# Recognition of CutA by a helical minibinder

The target was the divalent-cation tolerance protein CutA from Oikopleura dioica.

Target sequence: MSSAAIMMITCPSIAVAKKLARSAVKSRLAACGNIIPGMTSIYEWKGEICEEEEAYLLLKTQKSMSEAVIKFVKENHPYDVPCIVSVPLDSGNPEFLKWVKDQTGEK

Starting binder sequence: SEHVREIVEELKHVTRLGARRADDPAGESFRKFARFLLWFIEGLIEDNKDSHPAAAAMLRDIYARLERLVAAGGDNFDDVLEILQ

The two are predicted to dock like this:
């Protein structure tokens, strides 16, 4: 049973995703961040279908850090209601999962 | 320069999406966005201060103008876009 999770965060750009990732890693909220550019978001807002270019930020962290990551991202995100969701990891390379644990939280 | 133009287009894009996703664009939503944008620009200044000093100087000017807008009680995303012209 893994204690790890991926926090998935939509960002308006790669630069915003980088800023959030660097800050999360420096503060040990996440072990690493992966940024996927070129995401197209389609949604309805105020009666119109909107289409926007965004980037996806994936933060690898411990499940126990999820609320702290959510708080940090909400406080430092340009949207009022940013997409921030947690995807628990059931299993993985045990050496990698240990590294995630070692890189997050107090130390 | 192309680097400067890319930064400005980045800031415009972020501002337009922030405005679109704002529940109360002339109130708390604007203040939250402005706080984010100041924080974001501080990072860009640090990233550019050695490698692109002209870009860092432009960003410092934008930062100062944004601070002034907020201090004066500004609450309009269009004023942010004007600063980014």
């Amino acid at each position: 049973m893994s204690s790890a999770a991926i926090m998935m965060i939509t960002c308006p750009s790669i630069a915003v995703a980088k800023k959030l990732a660097r800050s999360a890693v420096k503060s040990r909220l996440a072990a690493c961040g992966n940024i996927i550019p070129g995401m197209t978001s389609i949604y309805e807002w105020k009666g119109e279908i909107c289409e926007e270019e965004e980037a996806y930020l994936l933060l690898k962290t411990q499940k126990s850090m999820s609320e702290a990551v959510i708080k940090f991202v909400k406080e430092n995100h340009p949207y009022d209601v940013p997409c921030i969701v947690s995807v628990p990891l059931d299993s993985g390379n045990p050496e990698f999962l240990k590294w995630v644990k070692d890189q997050t939280g107090e130390k | 320069s192309e680097h400067v133009r890319e930064i400005v287009e980045e800031l415009k894009h972020v501002t337009r999406l922030g405005a679109r996703r704002a529940d109360d664009p002339a109130g708390e939503s604007f203040r939250k966005f402005a706080r984010f944008l100041l924080w974001f620009i501080e990072g860009l200044i640090e990233d550019n201060k050695d490698s692109h000093p002209a870009a860092a100087a432009m960003l410092r000017d934008i930062y100062a103008r944004l601070e002034r807008l907020v201090a004066a009680g500004g609450d309009n995303f269009d004023d942010v876009l004007e600063i980014l012209q």

All structures and outcomes were computed rather than measured, with each effect resting on how a structure prediction model rated the interface.

## The first helix and the target's Pro12 to Val16 segment

Round 1 combined V14I in the binder's first helix with D23P and D24E in the following loop. Val14 lay against the target's Pro12, Val16 and Pro78, while Asp23 made a backbone hydrogen bond to the target's Asp80, which Asp24 only grazed. The set was predicted to be neutral, and the starting design remained the running best. Ile14 kept the same neighbors, suggesting room for a slightly larger aliphatic group. Pro23 rested against Asp80 without the hydrogen bond, and Glu24 just reached the target's Lys46.

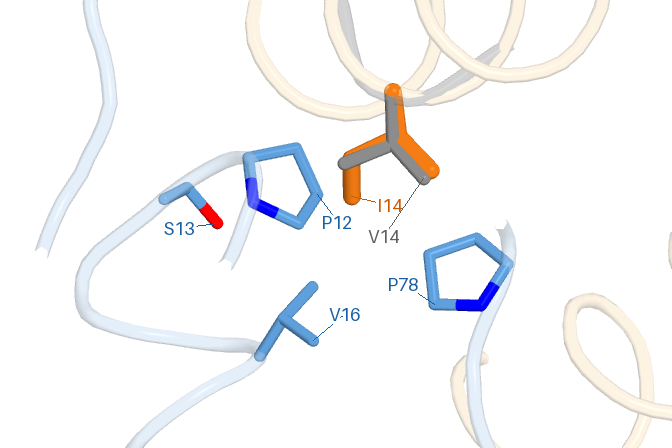
V14I beside the target's Pro12, Ser13, Val16 and Pro78, with the old side chain gray, the new one orange and target residues blue. The close-ups each come from a single predicted structure, whose polar contacts are dashed; the text follows the consensus of the predictions, so the two can differ.

In round 2, E10R replaced a first-helix glutamate that hydrogen-bonded to the target's Ser13 and touched its Ala15. The modelled interaction became much weaker. Arg10 still met Ala15 but made no bond to Ser13. A carboxylate can accept a hydrogen bond, whereas the arginine side chain is a donor, so the loss of an acceptor was a likely cause.

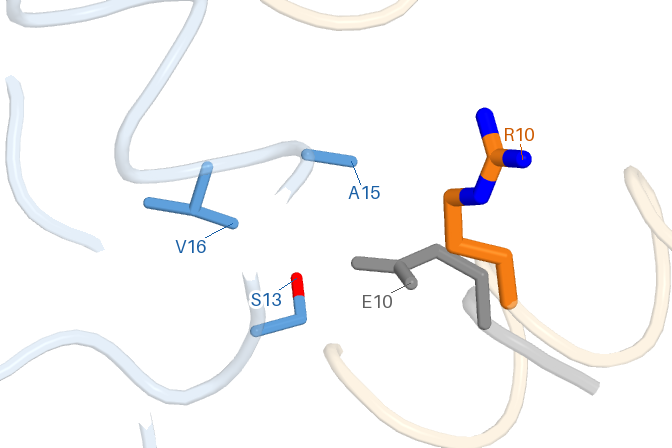
E10R with the target's Ser13, Ala15 and Val16.

Round 3 exchanged the same partner of Ser13 for an aromatic residue, through E10F. This was computed to be strongly unfavorable. Phe10 lay against the target's Ser13 and Ala15 without a hydrogen bond, and the binder's His13 lost its bond to the target backbone at Glu53. Nonpolar contact apparently could not replace the polar one.

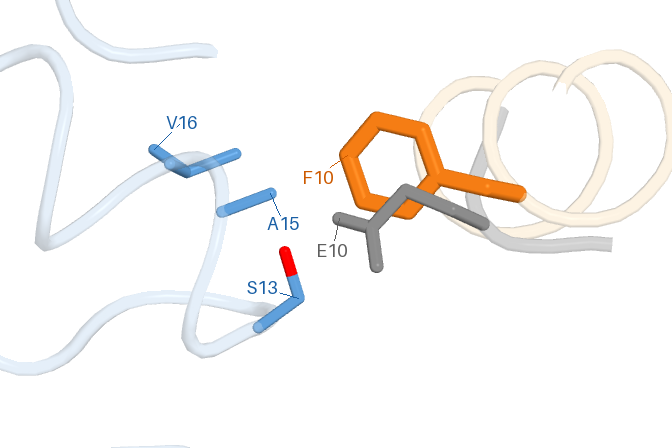
E10F next to the target's Ser13, Ala15 and Val16.

## The surface around the target's Asp80 and the helical patch from Ala15 to Arg22

Round 4 altered the second helix with S29A, K32E and F36M. Ser29 had hydrogen-bonded to the target's Asp80, and Lys32 to its backbone at Lys74, His77 and Tyr79. Phe36 had nestled among the target's Val16, Asn76, His77 and Pro78. Together the edits were predicted to destabilize the complex severely. The binder could no longer be placed reliably, so no new contacts could be read. Removing a hydroxyl, reversing a charge and giving up a ring could each have contributed.

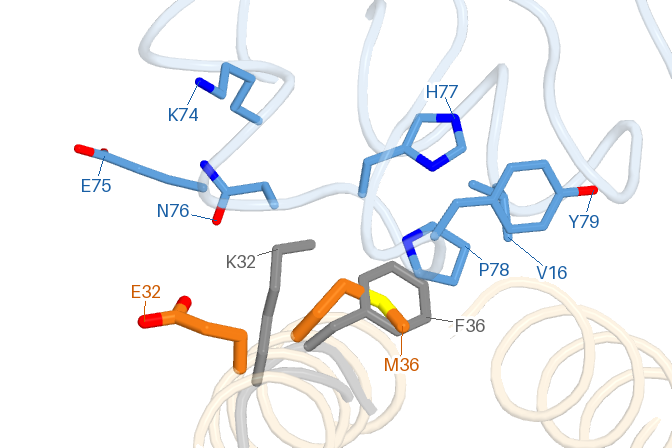
F36M and K32E with the target's Val16 and the stretch from Lys74 to Tyr79.

Round 5 made the single loop edit D23A. Asp23 bonded to the target's Asp80 through its backbone, but also held a negative charge near that acidic residue. The modelled interaction was essentially unchanged, and the edit was not kept. Ala23 preserved the backbone bond and removed the like-charge pairing, which suggested that the repulsion had cost little.

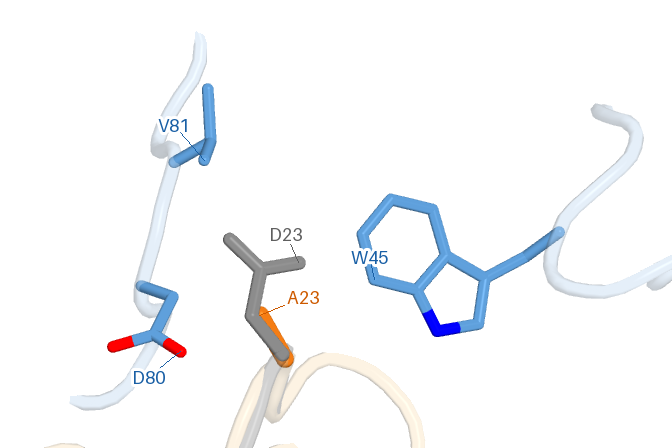
D23A near the target's Trp45, Asp80 and Val81.

In round 6, E10D shortened the glutamate that contacted the target's Ser13 and Ala15. The edit was predicted to be beneficial and entered the running best. Asp10 gave up Ala15 but retained the hydrogen bond to Ser13, which both arginine and phenylalanine had lost. That bond therefore seemed the more valuable contact, and a shorter, less flexible carboxylate may have formed it at lower cost.

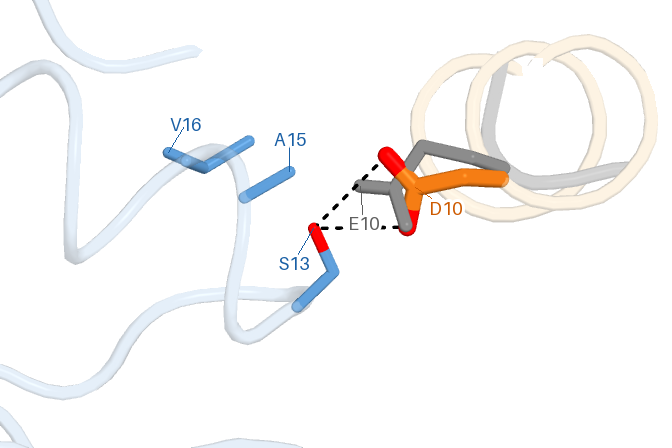
E10D alongside the target's Ser13, Ala15 and Val16.

Round 7 joined D23L in the loop to F40L and D47E in the second helix. Asp23 had its backbone bond to the target's Asp80, Phe40 covered the target's Ala15, Val16 and Lys19, and Asp47 formed a salt bridge with the target's Arg22. The modelled interaction grew stronger, and all three edits were carried forward. Leu23 kept the backbone bond and added side-chain contact with the target's Trp45 and Asp80. Leu40 retained the ring's partners, and Glu47 lay along Arg22 while preserving the salt bridge. The binder's Trp39 also gained contact with the target's Ser23 and a backbone hydrogen bond to Lys19. Fuller packing was a plausible explanation, though no single edit could be credited.

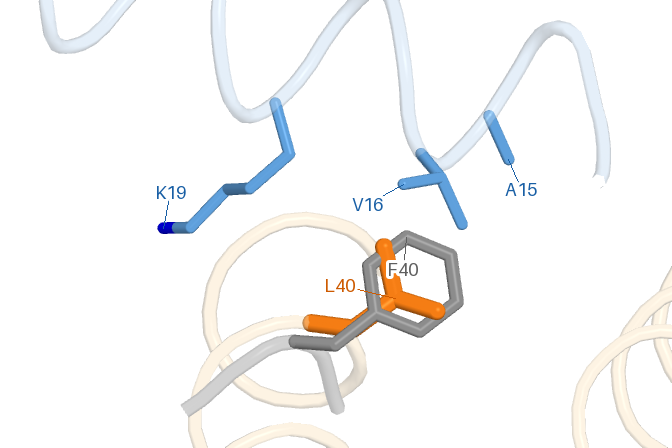
F40L against the target's Ala15, Val16 and Lys19.

Round 8 applied S29E to the serine that hydrogen-bonded to the target's Asp80. The change was computed to be unfavorable. Glu29 touched Asp80 without bonding to it, and the binder's Lys32 lost its bond to the target backbone at Tyr79. Trading a hydroxyl donor for a carboxylate probably turned an attraction into a repulsion.

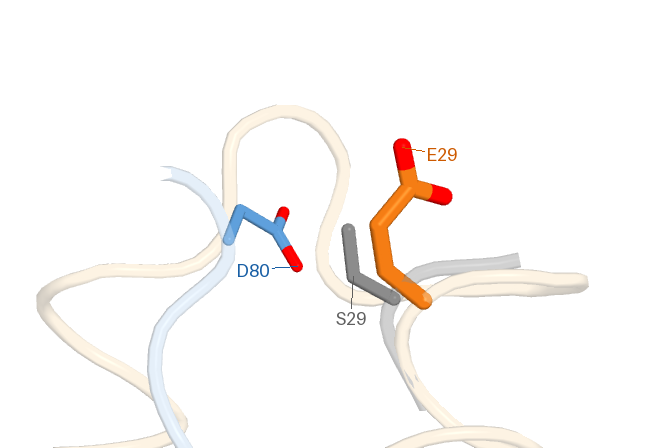
S29E beside the target's Asp80.

## The nonpolar faces of both helices

Round 9 brought together R21V, F36S and W39L. Arg21, at the end of the first helix, lay against the target's Tyr43 and Tyr79 and formed a salt bridge with its Glu54. Phe36 occupied the site between the target's Val16 and Pro78, and nearby Trp39 spread over the target's Lys19, Leu20, Ser23 and Asn76. The combination was predicted to be highly deleterious. Val21 kept only Tyr79, Ser36 touched Pro78 and bonded to the target backbone at His77, and Leu39 scarcely reached Lys19 and Asn76. Shrinking three large side chains presumably sacrificed much buried surface, along with the salt bridge.

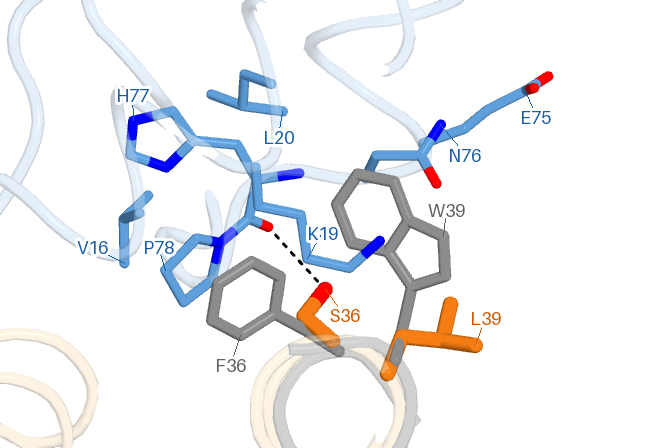
F36S and W39L with the target's Val16, Lys19, Leu20 and Glu75 to Pro78.

Round 10 comprised D10S, L17M and L40Q. Asp10 bonded to the target's Ser13, Leu17 in the first helix met the target's Pro12, Glu52 and Tyr79, and Leu40 covered the target's Ala15, Val16 and Lys19. The modelled interaction weakened sharply. Ser10 only brushed Ser13, while Met17 kept its neighbors and added the target's Glu54. Gln40 bonded to the Ala15 backbone and stayed on Val16 but left Lys19. The missing Ser13 bond and a polar amide on a nonpolar patch were both plausible causes, but their effects could not be separated.

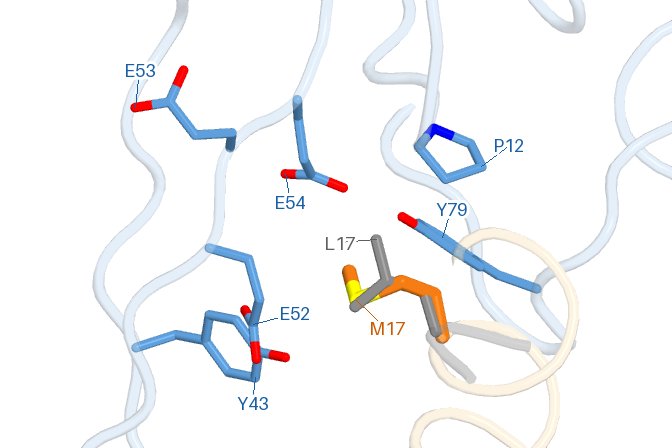
L17M among the target's Pro12, Tyr43, Glu52, Glu53, Glu54 and Tyr79.

In round 11, L17A alone truncated the leucine that touched the target's Pro12, Glu52 and Tyr79. The computed effect was neutral, leaving the running best as it was. Ala17 retained only Tyr79, so the leucine's other contacts seemed to contribute little. A residue can have several neighbors without being essential to an interface.

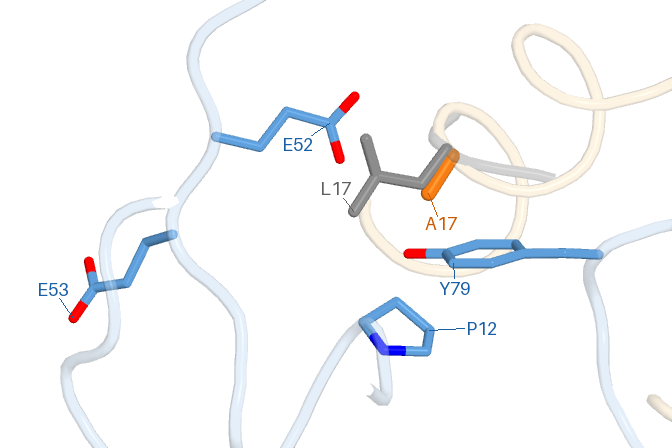
L17A with the target's Pro12, Glu52, Glu53 and Tyr79.

Round 12 introduced F36N, replacing the ring held by the target's Val16, Asn76, His77 and Pro78. It was predicted to destabilize the complex. Asn36 hydrogen-bonded to the target backbone at Glu75 and His77 but lost Val16 and Pro78, and the binder's Leu40 no longer touched the target's Lys19. The new polar bonds apparently did not repay the loss of hydrophobic contact.

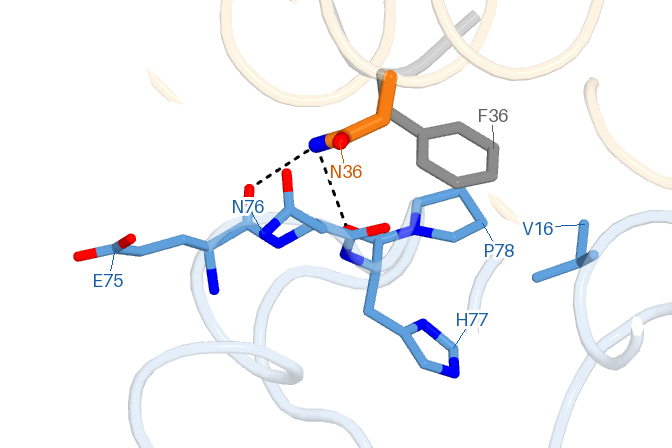
F36N beside the target's Val16 and Glu75 to Pro78.

Round 13, F33Y, added a hydroxyl to a second-helix ring that rested on the target's Pro78. The modelled interaction stayed about as strong, and Phe33 was retained. Tyr33 made the same contact, consistent with the ring doing the work against proline and the hydroxyl finding no partner.

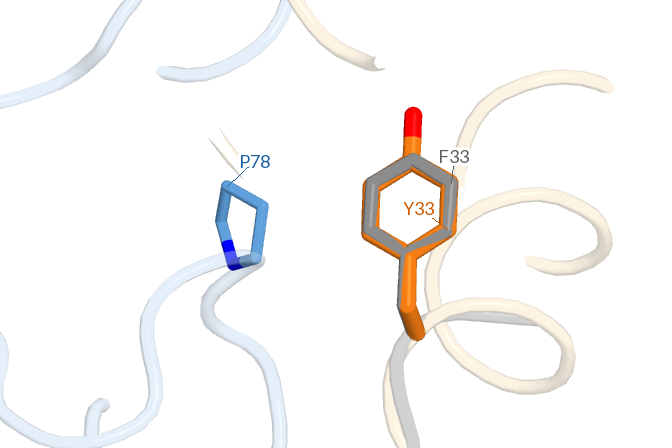
F33Y against the target's Pro78.

## The target's strands and the sites of the binder's aromatic rings

In round 14, H13K replaced a first-helix histidine that hydrogen-bonded to the target backbone at Pro12 and Glu53. The edit was predicted to stabilize the complex and became part of the running best. Lys13 bonded to the same partners, so the contacts alone did not explain the gain. A flexible ammonium group may have reached the carbonyls more easily, or its charge may have suited the target's acidic Glu52 to Glu54 strand.

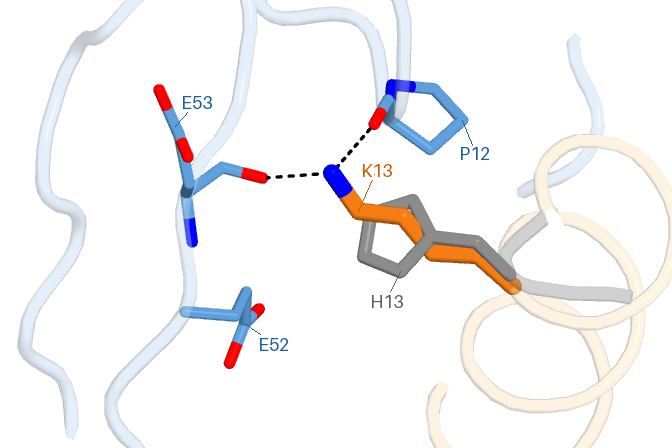
H13K with the target's Pro12, Glu52 and Glu53.

Round 15 combined R20E, D24V and F36Y. Arg20, late in the first helix, formed a salt bridge with the target's Glu52, touched its Cys50 and made a backbone hydrogen bond to its Trp45. Asp24 skimmed the target's Asp80, and Phe36 sat between the target's Val16 and Pro78. The set was computed to be very unfavorable. Glu20 lost those interactions, instead bonding to the target's Tyr43 and leaning on Trp45, and the binder's loop lost contacts with the target's Trp45 and Lys46. Val24 stayed peripheral, and Tyr36 kept the ring's partners. An acid near Glu52 or a poorly accommodated hydroxyl at position 36 might have been responsible, but neither was tested alone.

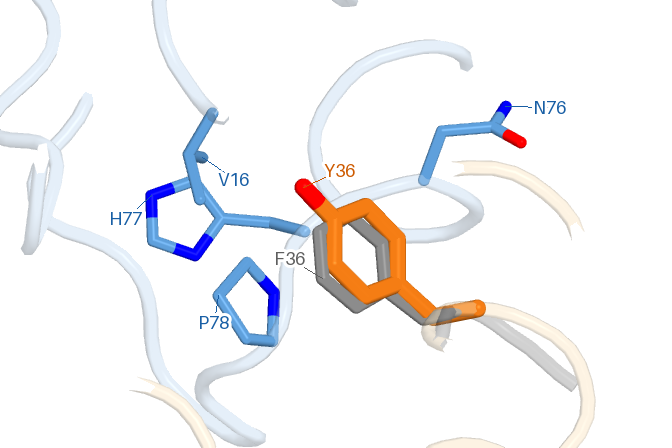
F36Y among the target's Val16, Asn76, His77 and Pro78.

Round 16 made the edits R21Y, F33W and F36N. In the running best, Arg21 lay against the target's Tyr43, Trp45 and Tyr79, while Phe33 and Phe36 shared the target's Pro78. A large destabilization was predicted. Tyr21 kept its aromatic neighbors and added a hydrogen bond to Tyr43, and Trp33 remained on Pro78. Asn36 again lost the target's Val16 and Pro78, and the binder's loop again lost contacts with Trp45 and Lys46. F36N alone had done less harm in an earlier background, hinting that the other edits added to the penalty.

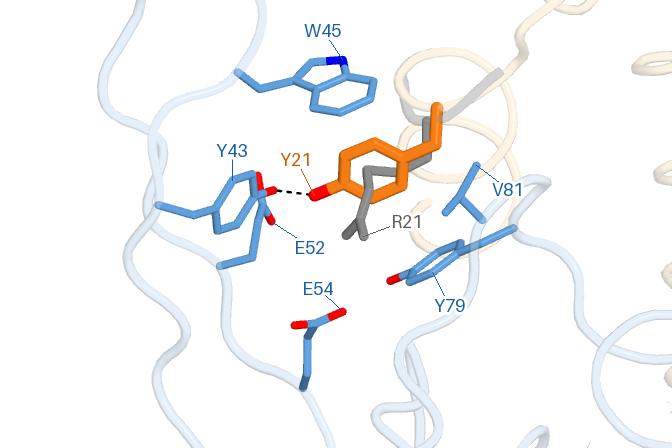
R21Y with the target's Tyr43, Trp45, Glu52, Glu54, Tyr79 and Val81.

In round 17, W39S removed an indole that by then spanned the target's Lys19, Leu20, Ser23, Phe72 and Asn76. The modelled interaction got weaker. Ser39 offered only a hydrogen bond to Lys19, and contacts around the binder's loop rearranged. Serine was probably too small to cover the surface that tryptophan had buried.

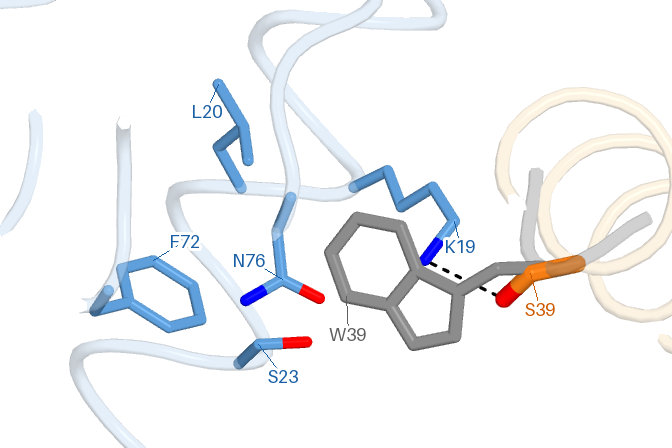
W39S facing the target's Lys19, Leu20, Ser23, Phe72 and Asn76.

Round 18, F36I, put a branched aliphatic group in place of the ring that met the target's Val16, Asn76, His77 and Pro78. This was predicted to be deleterious. Ile36 kept the target's loop residues but fell short of Val16, while the binder's Trp39 lost the target's Phe72 and its backbone bond to Lys19. Hydrophobicity alone seemed insufficient here without the reach and flat shape of phenylalanine.

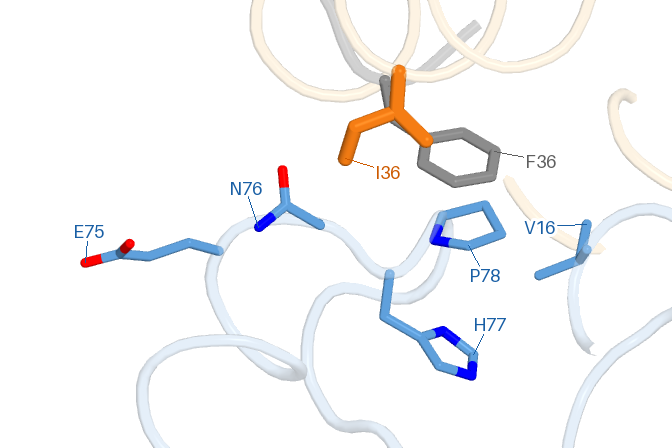
F36I near the target's Val16 and Glu75 to Pro78.

Round 19 applied R20L to the arginine that contacted the target's Trp45, Cys50 and Glu52. The edit was predicted to be neutral and was not adopted. Leu20 lost Cys50 and the salt bridge, but kept the backbone bond to Trp45 and settled against that residue. Either the salt bridge was worth little or the new nonpolar contact made up for it.

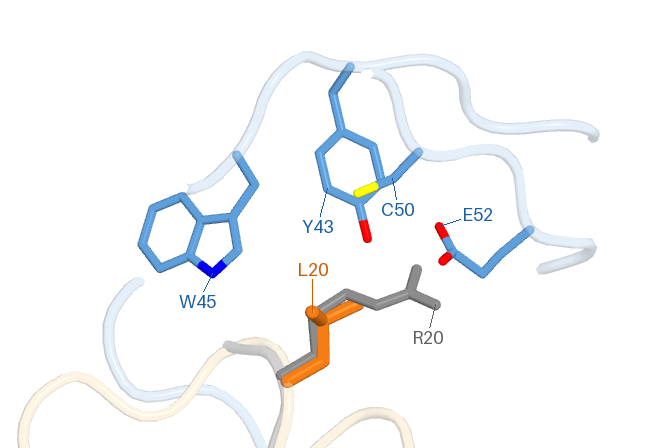
R20L with the target's Tyr43, Trp45, Cys50 and Glu52.

## The interface as a whole

The overall best design arose in round 14 and carried E10D, H13K, D23L, F40L and D47E. Its interface was predicted with confidence, and its modelled interaction was much stronger than that of the starting design.

Final binder sequence: SEHVREIVEDLKKVTRLGARRALDPAGESFRKFARFLLWLIEGLIEENKDSHPAAAAMLRDIYARLERLVAAGGDNFDDVLEILQ

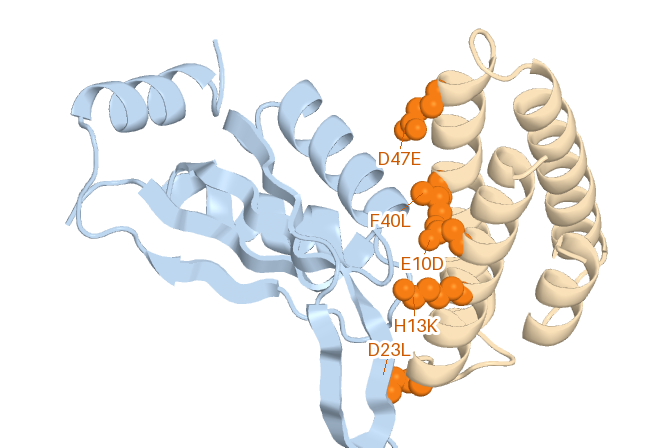
The whole final complex, with the target pale blue, the binder pale orange and side chains that differ from the start as orange spheres.

The predictions favored two aromatic anchors on the binder's second helix. Phe36 bridged the target's Val16 and its Asn76 to Pro78 loop, and Trp39 covered the surface from the target's Lys19 to Phe72 and Asn76. Around these anchors, they favored specific polar partners: a short carboxylate at position 10 for the target's Ser13, lysine at 13 for the target backbone at Pro12 and Glu53, and serine over glutamate at 29 for the target's Asp80. Leucines at 23 and 40 and a glutamate at 47, facing the target's Arg22, were favored as a group.

Binder positions 17, 20 and 33 were more permissive, accepting alanine, leucine and tyrosine respectively with little computed change. Arg21 and Lys32 were only altered alongside Phe36, so their own importance remained uncertain. The predictions argued against losing the carboxylate at position 10, placing an acid at 29, and replacing either aromatic anchor with a smaller side chain, even one that made new hydrogen bonds.